The binder covers a largely hydrophobic surface of helix and loop, edged with charged side chains, on the NAC domain of rice NAC domain-containing protein 26 (Oryza sativa subsp. japonica).

Target sequence: LPPGFRFHPTDEEIITFYLAPKVVDSRGFCVAAIGEVDLNKCEPWDLPGKAKMNGEKEWYFYCQKDRKYPTGMRTNRATEAGYWKATGKDKEIFRNHHMLIGMKKTLVFYKGRAPKGDKTNWVMHEYRLADASPPQPPPPPSSAEPPRQDDWAVCRIFHK

Starting design, a 91-residue minibinder: MNIFDFKDKFGKLDLELILKVMKKLASKNKKPPSIRLKGKESDIIKVMKENNKYLKENGIDQDVKAIYEKNGKVIYATIDSSGKITIKEIL

Modelled complex:
Amino acid sequence: LPPGFRFHPTDEEIITFYLAPKVVDSRGFCVAAIGEVDLNKCEPWDLPGKAKMNGEKEWYFYCQKDRKYPTGMRTNRATEAGYWKATGKDKEIFRNHHMLIGMKKTLVFYKGRAPKGDKTNWVMHEYRLADASPPQPPPPPSSAEPPRQDDWAVCRIFHK
Amino acid sequence: MNIFDFKDKFGKLDLELILKVMKKLASKNKKPPSIRLKGKESDIIKVMKENNKYLKENGIDQDVKAIYEKNGKVIYATIDSSGKITIKEIL
């Protein structure tokens, strides 16, 4: 990394500069600090070793919704050792204090089988574009567009 | 890490540093990352064209991609290996 270069994006910057372009150009948009991961195949304690940016306290990934479950699966956050469970209400993210651009979900990892797993100190912030956005972009350049292909998220992982 | 907020103390883009970092990343990573830039669109396009020229001169067949702000909008721009420029408003 260049000297003096640090990766500490705000919630707004994550949506604006890292998530929106990934959704628009998922094959061509590439970021040195954020790699792709399948959260169903990784335990939280293994994620620091898989991150492109080796931070001390937090790690960032692109994640795509699992399409293995035809009914819009609600338990798609399971791993071999446990599961991620959403906590609290989603937080709205605004650009310029008044334009809603995204949502932030907080999840906590539990070891064991749902719903009786043991709470851990692993936390995830999952960032998604707002449902009313993006405005109808031109068809994505990478594929024939079915309606609604904005299933990417940015996930910030940290250990309390 | 494609966000650069590099300016000298007079608020100008440090084009030499950006080009050096892009060259180093391209030589290691076979696929150069997209870059975020701040500044006038004309300066940003100039940096993208210089990177495109560097890639062609070194036989690297890859697009140059940047993201920046213009008039409160977020712009995603690409120069492909043939020199074609595509500009999209994305947010």

The binder's strands lie against target Thr16, Phe17, Ala20, Pro21, Val24 and Phe29, while its loops reach target Phe5, Cys30 and Ala32. All structures and binding changes here are computed predictions, unconfirmed by measurement. Each trial mutates the binder's running best, and mutations carry forward only when they improve on it.

## Trial 1: I90V

Binder Ile90, on the third strand, rests against target Ala20, Pro21 and Val24. Does the I90V variant lose or gain predicted affinity relative to the running best?

It does neither, so Ile90 stays. Valine keeps Ala20 and Val24 but loses Pro21, and the binder shifts, forming new backbone hydrogen bonds that may offset those it loses.

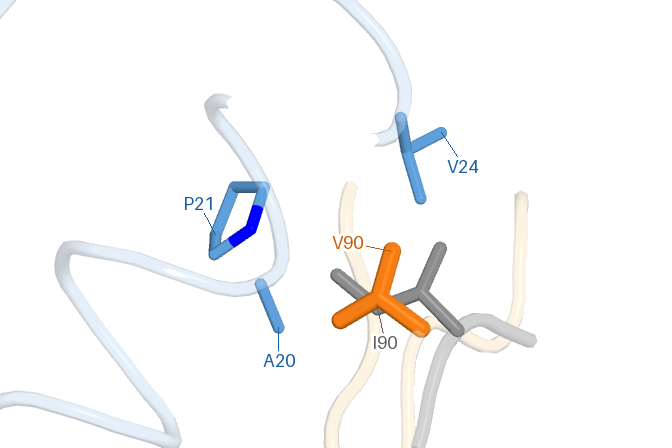
I90V beside target Ala20, Pro21 and Val24, with the old side chain gray, the new one orange and target residues blue. Here and below, any dashes link polar atoms that lie close in one sampled model; only those that persist from model to model count as bonds in the text.

## Trial 2: F4E+R36T+I67V

In the binder's loops, Phe4 touches target Pro2 and Phe5, while Arg36 touches target Phe17 and forms a salt bridge with Glu13. Binder Ile67, on the first strand, meets target Phe17 and Pro21. Does F4E+R36T+I67V affect binding?

It seems to: predicted binding improves greatly, and this becomes the running best. Glu4 has no stable contact, Thr36 meets target Phe17 and Tyr18, and Val67 adds target Phe29. Binder Lys38 takes over the salt bridge. Smaller side chains may fit the aromatic patch better, though no single mutation can be credited.

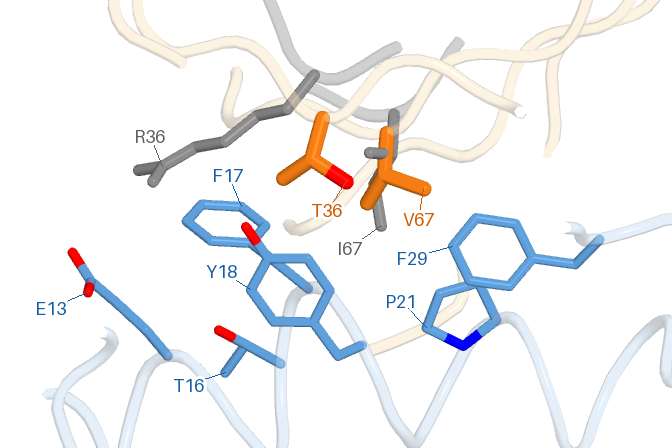
I67V and R36T near target Glu13, Phe17, Tyr18, Pro21 and Phe29.

## Trial 3: S34A

Binder loop residue Ser34 lies against target Phe29 and hydrogen-bonds to the Cys30 backbone through both its backbone and its side chain. With S34A, does predicted binding go down?

No, it holds steady, and Ser34 stays. Alanine keeps the packing and the backbone bond, suggesting that the hydroxyl is dispensable.

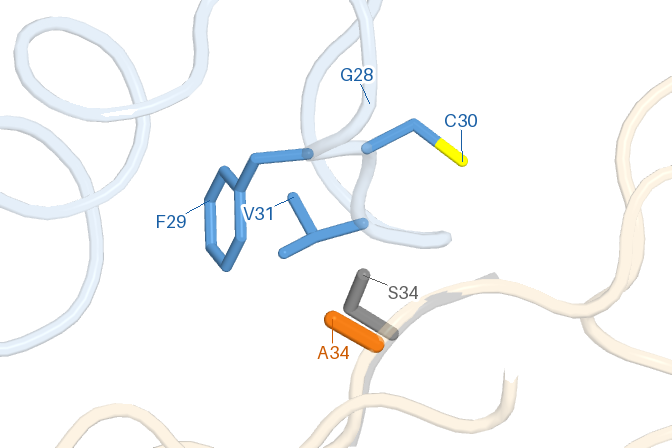
S34A beside target Phe29 and Cys30.

## Trial 4: L25W+T36W+Y68E

Binder Leu25, in the first helix, grazes target Leu1 and Ala32. Binder Thr36 touches target Phe17 and Tyr18, and first-strand Tyr68 just reaches that phenylalanine. What is L25W+T36W+Y68E likely to do to binding?

It is predicted to diminish it greatly. No reliable placement of the binder emerges, so contacts cannot explain the loss, though two tryptophans may crowd the interface.

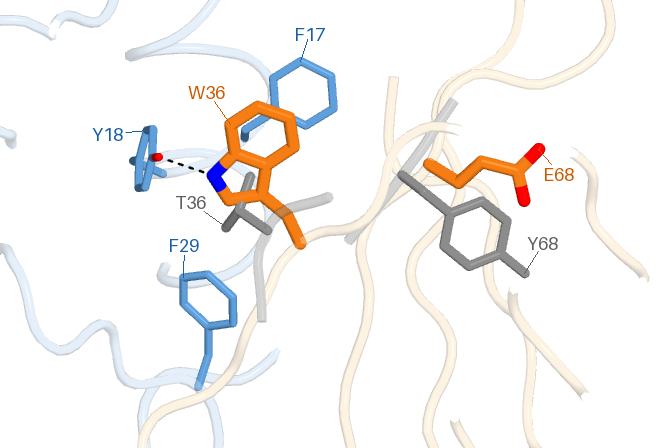
T36W and Y68E with target Phe17, Tyr18 and Phe29.

## Trial 5: F10R

Binder Phe10 sits in a loop with no lasting target contact. Does F10R lose or gain predicted affinity?

It shows neither gain nor loss and is set aside. Arginine also finds no stable partner, which probably explains why such different chemistry matters so little.

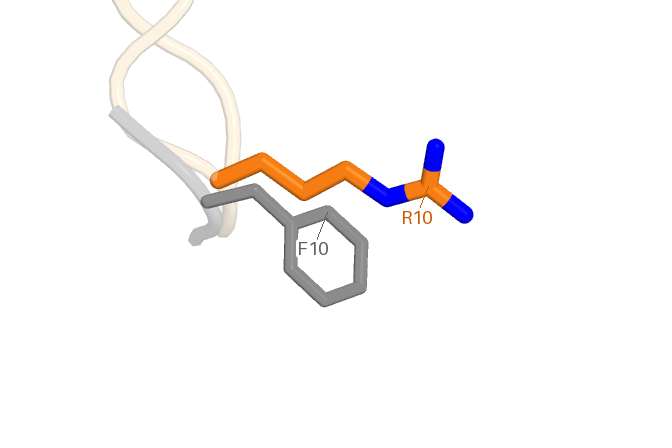
F10R, with no target residue near enough to draw.

## Trial 6: P32L+S34F+Y76V

Binder loop residue Pro32 brushes target Cys30, and binder Ser34 holds target Phe29 and Cys30. Tyr76, on the binder's second strand, covers target Pro21, Asp25 and Phe29 and hydrogen-bonds to the aspartate. Does P32L+S34F+Y76V affect binding?

It appears to: predicted binding weakens sharply. Phe34 keeps the backbone bond, but Leu32 and Val76 make no stable contact. Losing the tyrosine's ring and hydroxyl is a plausible cause, although it is not isolated.

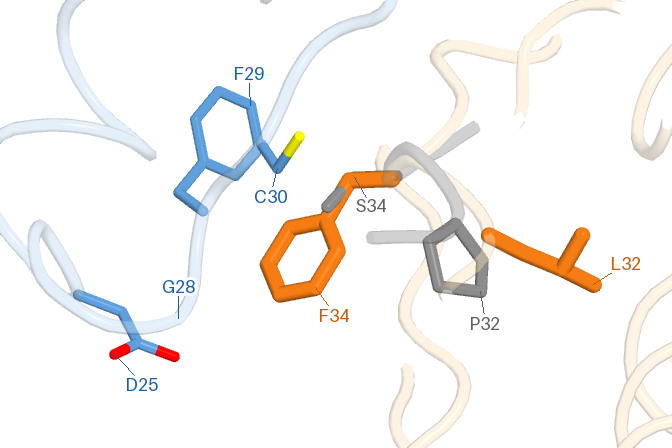
S34F and P32L near target Gly28, Phe29 and Cys30.

## Trial 7: P32I

Binder Pro32 only skims target Cys30. If P32I is introduced alone, does predicted binding go down?

No, it goes up, and Ile32 joins the running best. Isoleucine also only skims Cys30, so direct contact does not explain the gain. Removing proline's constraint may let the loop resettle, as binder Thr36 trades target Phe17 for Phe29.

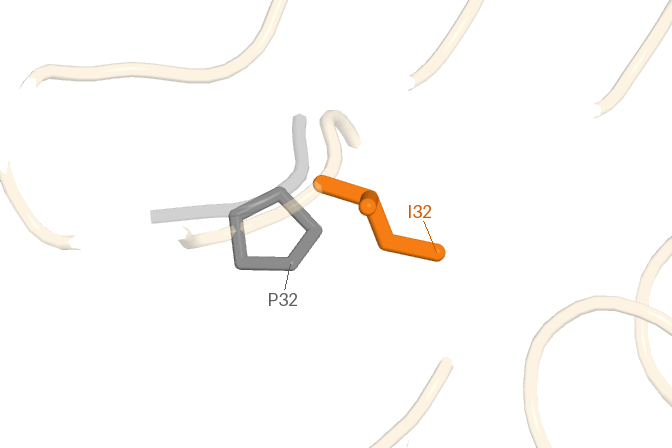
P32I, with no target residue near enough to draw.

## Trial 8: T36K

Binder Thr36 now sits against target Tyr18 and Phe29. What is T36K likely to do to binding?

It is expected to diminish it. Lys36 forms a salt bridge with target Glu13 and touches Phe17 and Tyr18, but binder Lys38 loses its packing against Glu13 and Phe17. The two lysines may compete for one site.

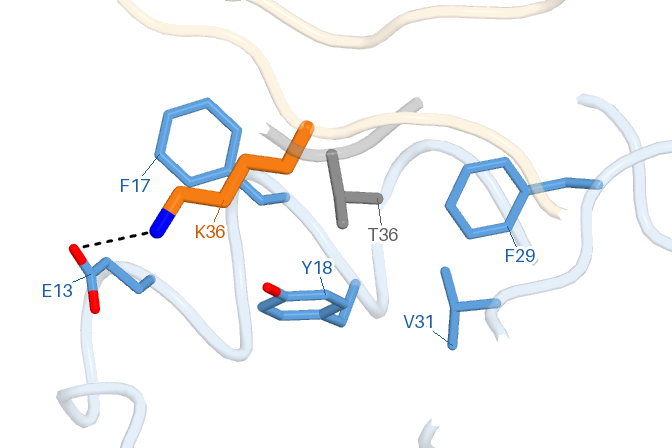
T36K among target Glu13, Phe17, Tyr18 and Phe29.

## Trial 9: E69L

Binder Glu69, on the first strand, touches target Phe17 and forms a salt bridge with Arg95, but also lies near target Glu12. Does E69L lose or gain predicted affinity?

It gains affinity in the model and becomes the running best. Leucine keeps the Phe17 contact, and binder Thr36 gains a hydrogen bond to target Tyr18. Removing charge repulsion and placing a nonpolar group by the ring probably outweigh the lost salt bridge.

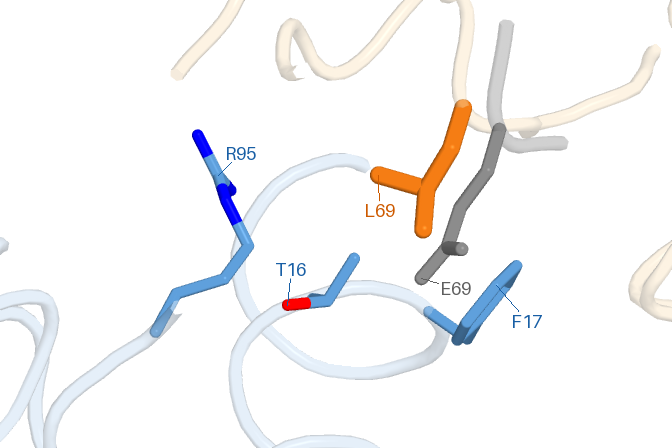
E69L beside target Thr16, Phe17 and Arg95.

## Trial 10: T36L

Binder Thr36 touches target Tyr18 and Phe29, now with a hydrogen bond to the tyrosine. Does T36L affect binding?

It seems to: predicted binding weakens. Leucine touches both rings and target Phe17 too, but its side chain cannot hydrogen-bond. As with lysine, extra size may be the difficulty.

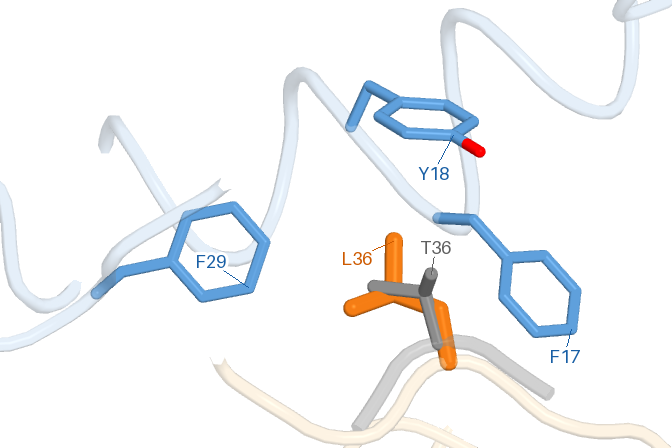
T36L against target Phe17, Tyr18 and Phe29.

## Trial 11: I90L

Binder Ile90 covers target Ala20, Pro21 and Val24. With I90L, does predicted binding drop?

No, it stays about level, and Ile90 remains. Leucine reaches the same residues. Together with the valine result, this suggests a patch that accepts various aliphatic shapes.

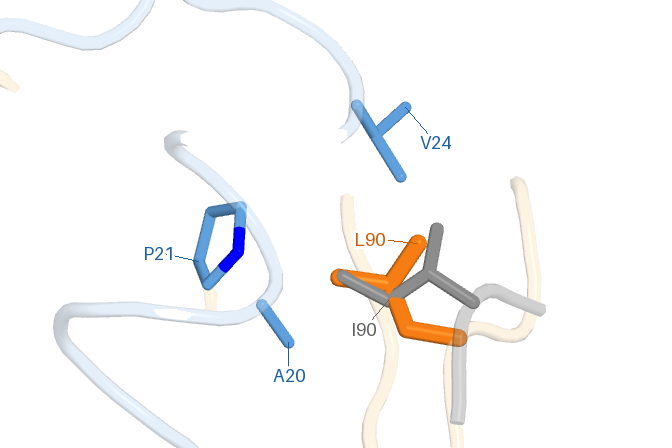
I90L beside target Ala20, Pro21 and Val24.

## Trial 12: D14L+T36F+L69E

Binder loop residue Asp14 has no stable contact, Thr36 engages target Tyr18 and Phe29, and binder Leu69 touches target Phe17. What is D14L+T36F+L69E likely to do to binding?

It is predicted to reduce it greatly. Leu14 finds no partner, Phe36 meets target Phe17, Tyr18 and Val31 without the hydrogen bond, and Glu69 regains its bridge to target Arg95. Enlarging position 36 and undoing E69L probably both contribute.

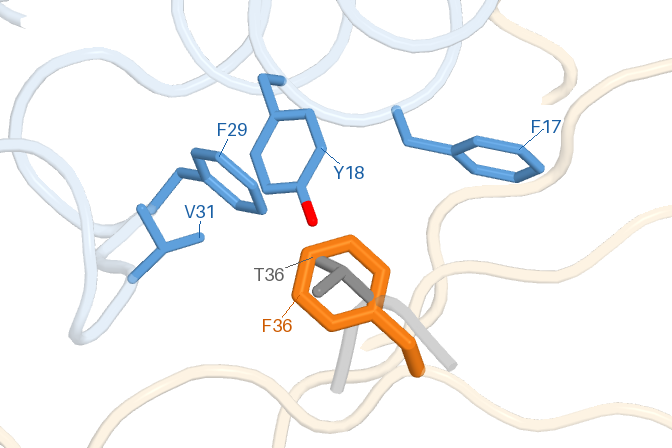
T36F among target Phe17, Tyr18, Phe29 and Val31.

## Trial 13: V74W

Binder Val74, on the second strand, rests on target Thr16. Does V74W lose or gain predicted affinity?

It loses a great deal, and the complex can no longer be modelled with confidence. Tryptophan may be too large for the space between the binder's strand and the target's helix.

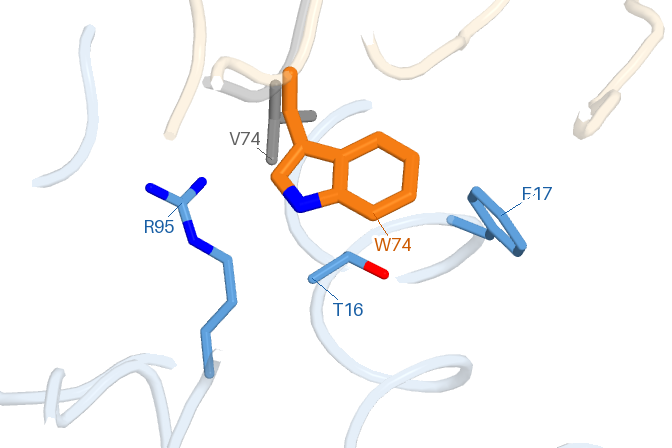
V74W with target Thr16, Phe17 and Arg95.

## Trial 14: F6M+P33W+V74Y

Binder loop residues Phe6 and Pro33 touch target Phe5 and Ala32 respectively, and binder Val74 meets target Thr16. Does F6M+P33W+V74Y affect binding?

It seems to: predicted binding is far weaker. Met6 keeps its contact and Trp33 has no stable one. Tyr74 adds target Phe17, Arg95 and a hydrogen bond to Glu12, but binder Ser34 loses its backbone bond to target Cys30. The larger rings may displace that loop, though their effects cannot be separated.

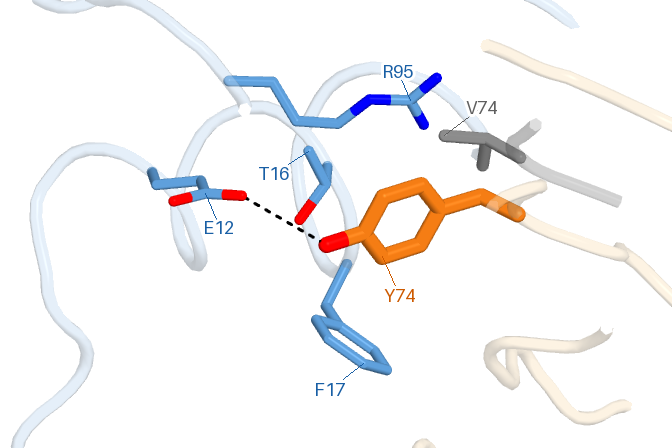
V74Y near target Glu12, Thr16, Phe17 and Arg95.

## Trial 15: V21M

Binder Val21, in the first helix, touches target Pro2. If V21M is introduced, does predicted binding go down?

Yes, it drops steeply. Methionine reaches target Leu1 as well as Pro2, while binder Thr36 loses its hydrogen bond and others form elsewhere. These contacts do not readily explain so large a loss.

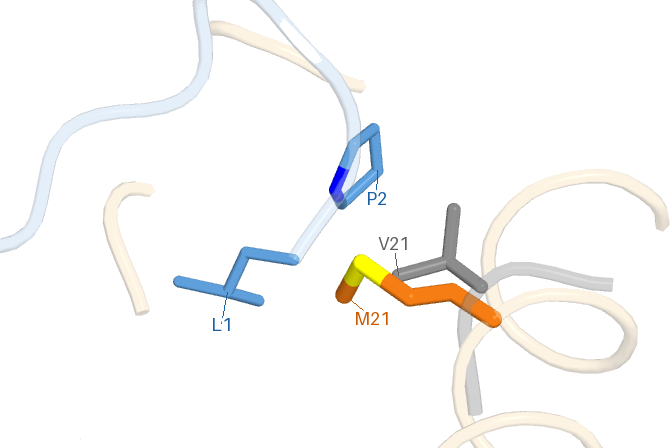
V21M beside target Leu1 and Pro2.

## Trial 16: T36Q+K65H+L91Y

Binder Thr36 engages target Tyr18 and Phe29. On the binder's first strand, Lys65 forms a salt bridge with target Asp25 and touches Gly28, and on its third, Leu91 meets target Ala20 and Ile101. What is T36Q+K65H+L91Y likely to do to binding?

It is expected to diminish it severely. Gln36 lacks the Tyr18 hydrogen bond, His65 trades the salt bridge for a bond to the Gly28 backbone, and Tyr91 moves to target Arg95 and Met99. Any of these could contribute.

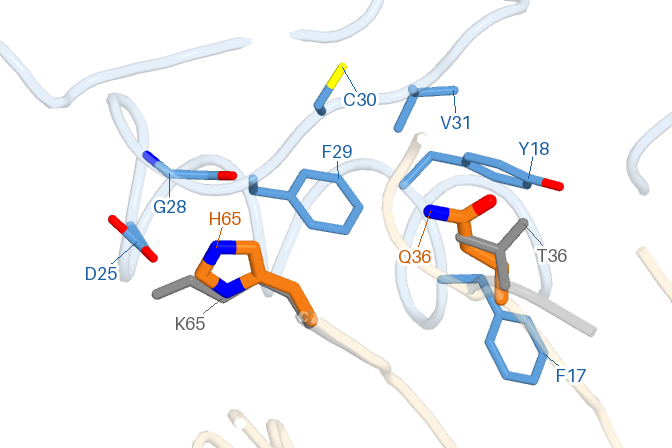
T36Q and K65H near target Tyr18, Asp25, Gly28 and Phe29.

## Trial 17: L91N

Leu91 ends the binder chain against target Ala20 and Ile101. Does L91N lose or gain predicted affinity?

It loses affinity in the model. Asparagine only grazes target Arg95 and Ile101, probably because a polar amide covers this nonpolar spot poorly.

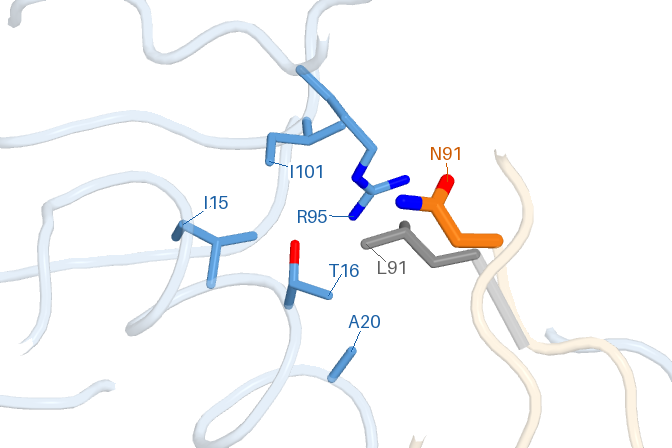
L91N near target Ala20, Arg95 and Ile101.

## Trial 18: P33Y

Binder Pro33 lies against target Ala32. Does P33Y affect binding?

It appears to: predicted binding weakens greatly. Tyrosine leaves Ala32 and scarcely reaches target Cys30, while binder Thr36 loses its hydrogen bond and its contact with target Phe29. Compact proline may seat this loop in a way that neither tyrosine nor tryptophan can.

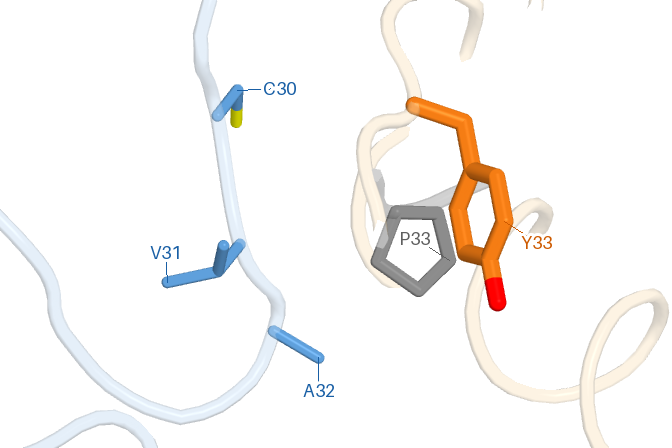
P33Y beside target Cys30, Val31 and Ala32.

## Trial 19: L25V+V74Y+Y76S

Binder Leu25 touches target Ala32, binder Val74 meets target Thr16, and binder Tyr76 spans target Pro21, Asp25 and Phe29. With L25V+V74Y+Y76S, does predicted binding go down?

Yes, it falls sharply, leaving no dependable model of the contacts. Bulk at position 74 and loss of the ring at 76 echo earlier setbacks, but neither is isolated here.

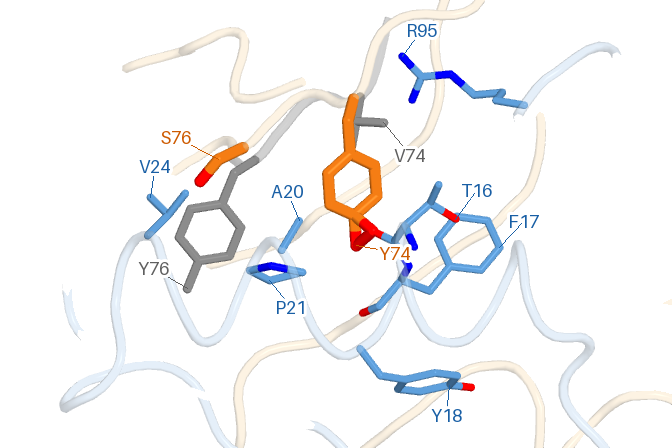
V74Y and Y76S with target Thr16, Phe17, Pro21 and Val24.

## What the target wants

The overall best design carries F4E+P32I+R36T+I67V+E69L. It is predicted to bind far better than the start, with a confidently modelled interface.

Final sequence: MNIEDFKDKFGKLDLELILKVMKKLASKNKKIPSITLKGKESDIIKVMKENNKYLKENGIDQDVKAVYLKNGKVIYATIDSSGKITIKEIL

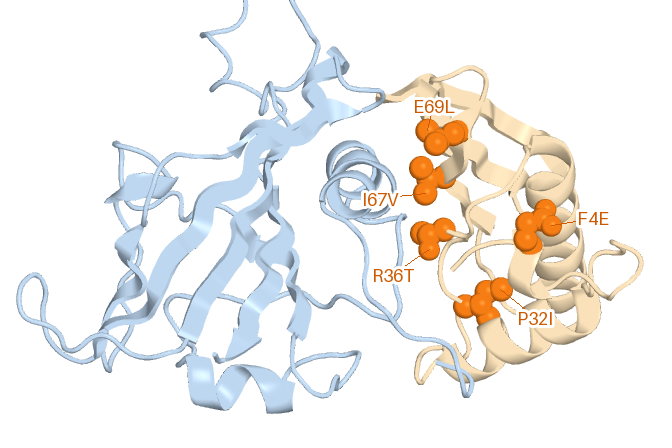
The final complex, with the target pale blue, the binder pale orange and side chains that differ from the start as orange spheres.

The predictions favor modest side chains over the target's aromatic patch of Phe17, Tyr18 and Phe29: threonine at binder position 36, valine at 67 (tested only in combination) and leucine rather than glutamate at 69. Along the target helix, they favor compact Val74, an aliphatic residue at 90 and nonpolar Leu91 on the binder. Target Asp25 pairs with binder Tyr76 and Lys65, and target Glu13 with binder Lys38, though none of these is tested alone.

Beside target Cys30 and Ala32, the favored binder loop has isoleucine at 32, proline at 33 and a backbone hydrogen bond from 34, where serine or alanine serves.

The predictions argue against larger residues at binder positions 21, 33, 36 and 74, negative charge near target Glu12, and asparagine at binder position 91. On this surface, an added contact or salt bridge appears to be worth less than a side chain that fits.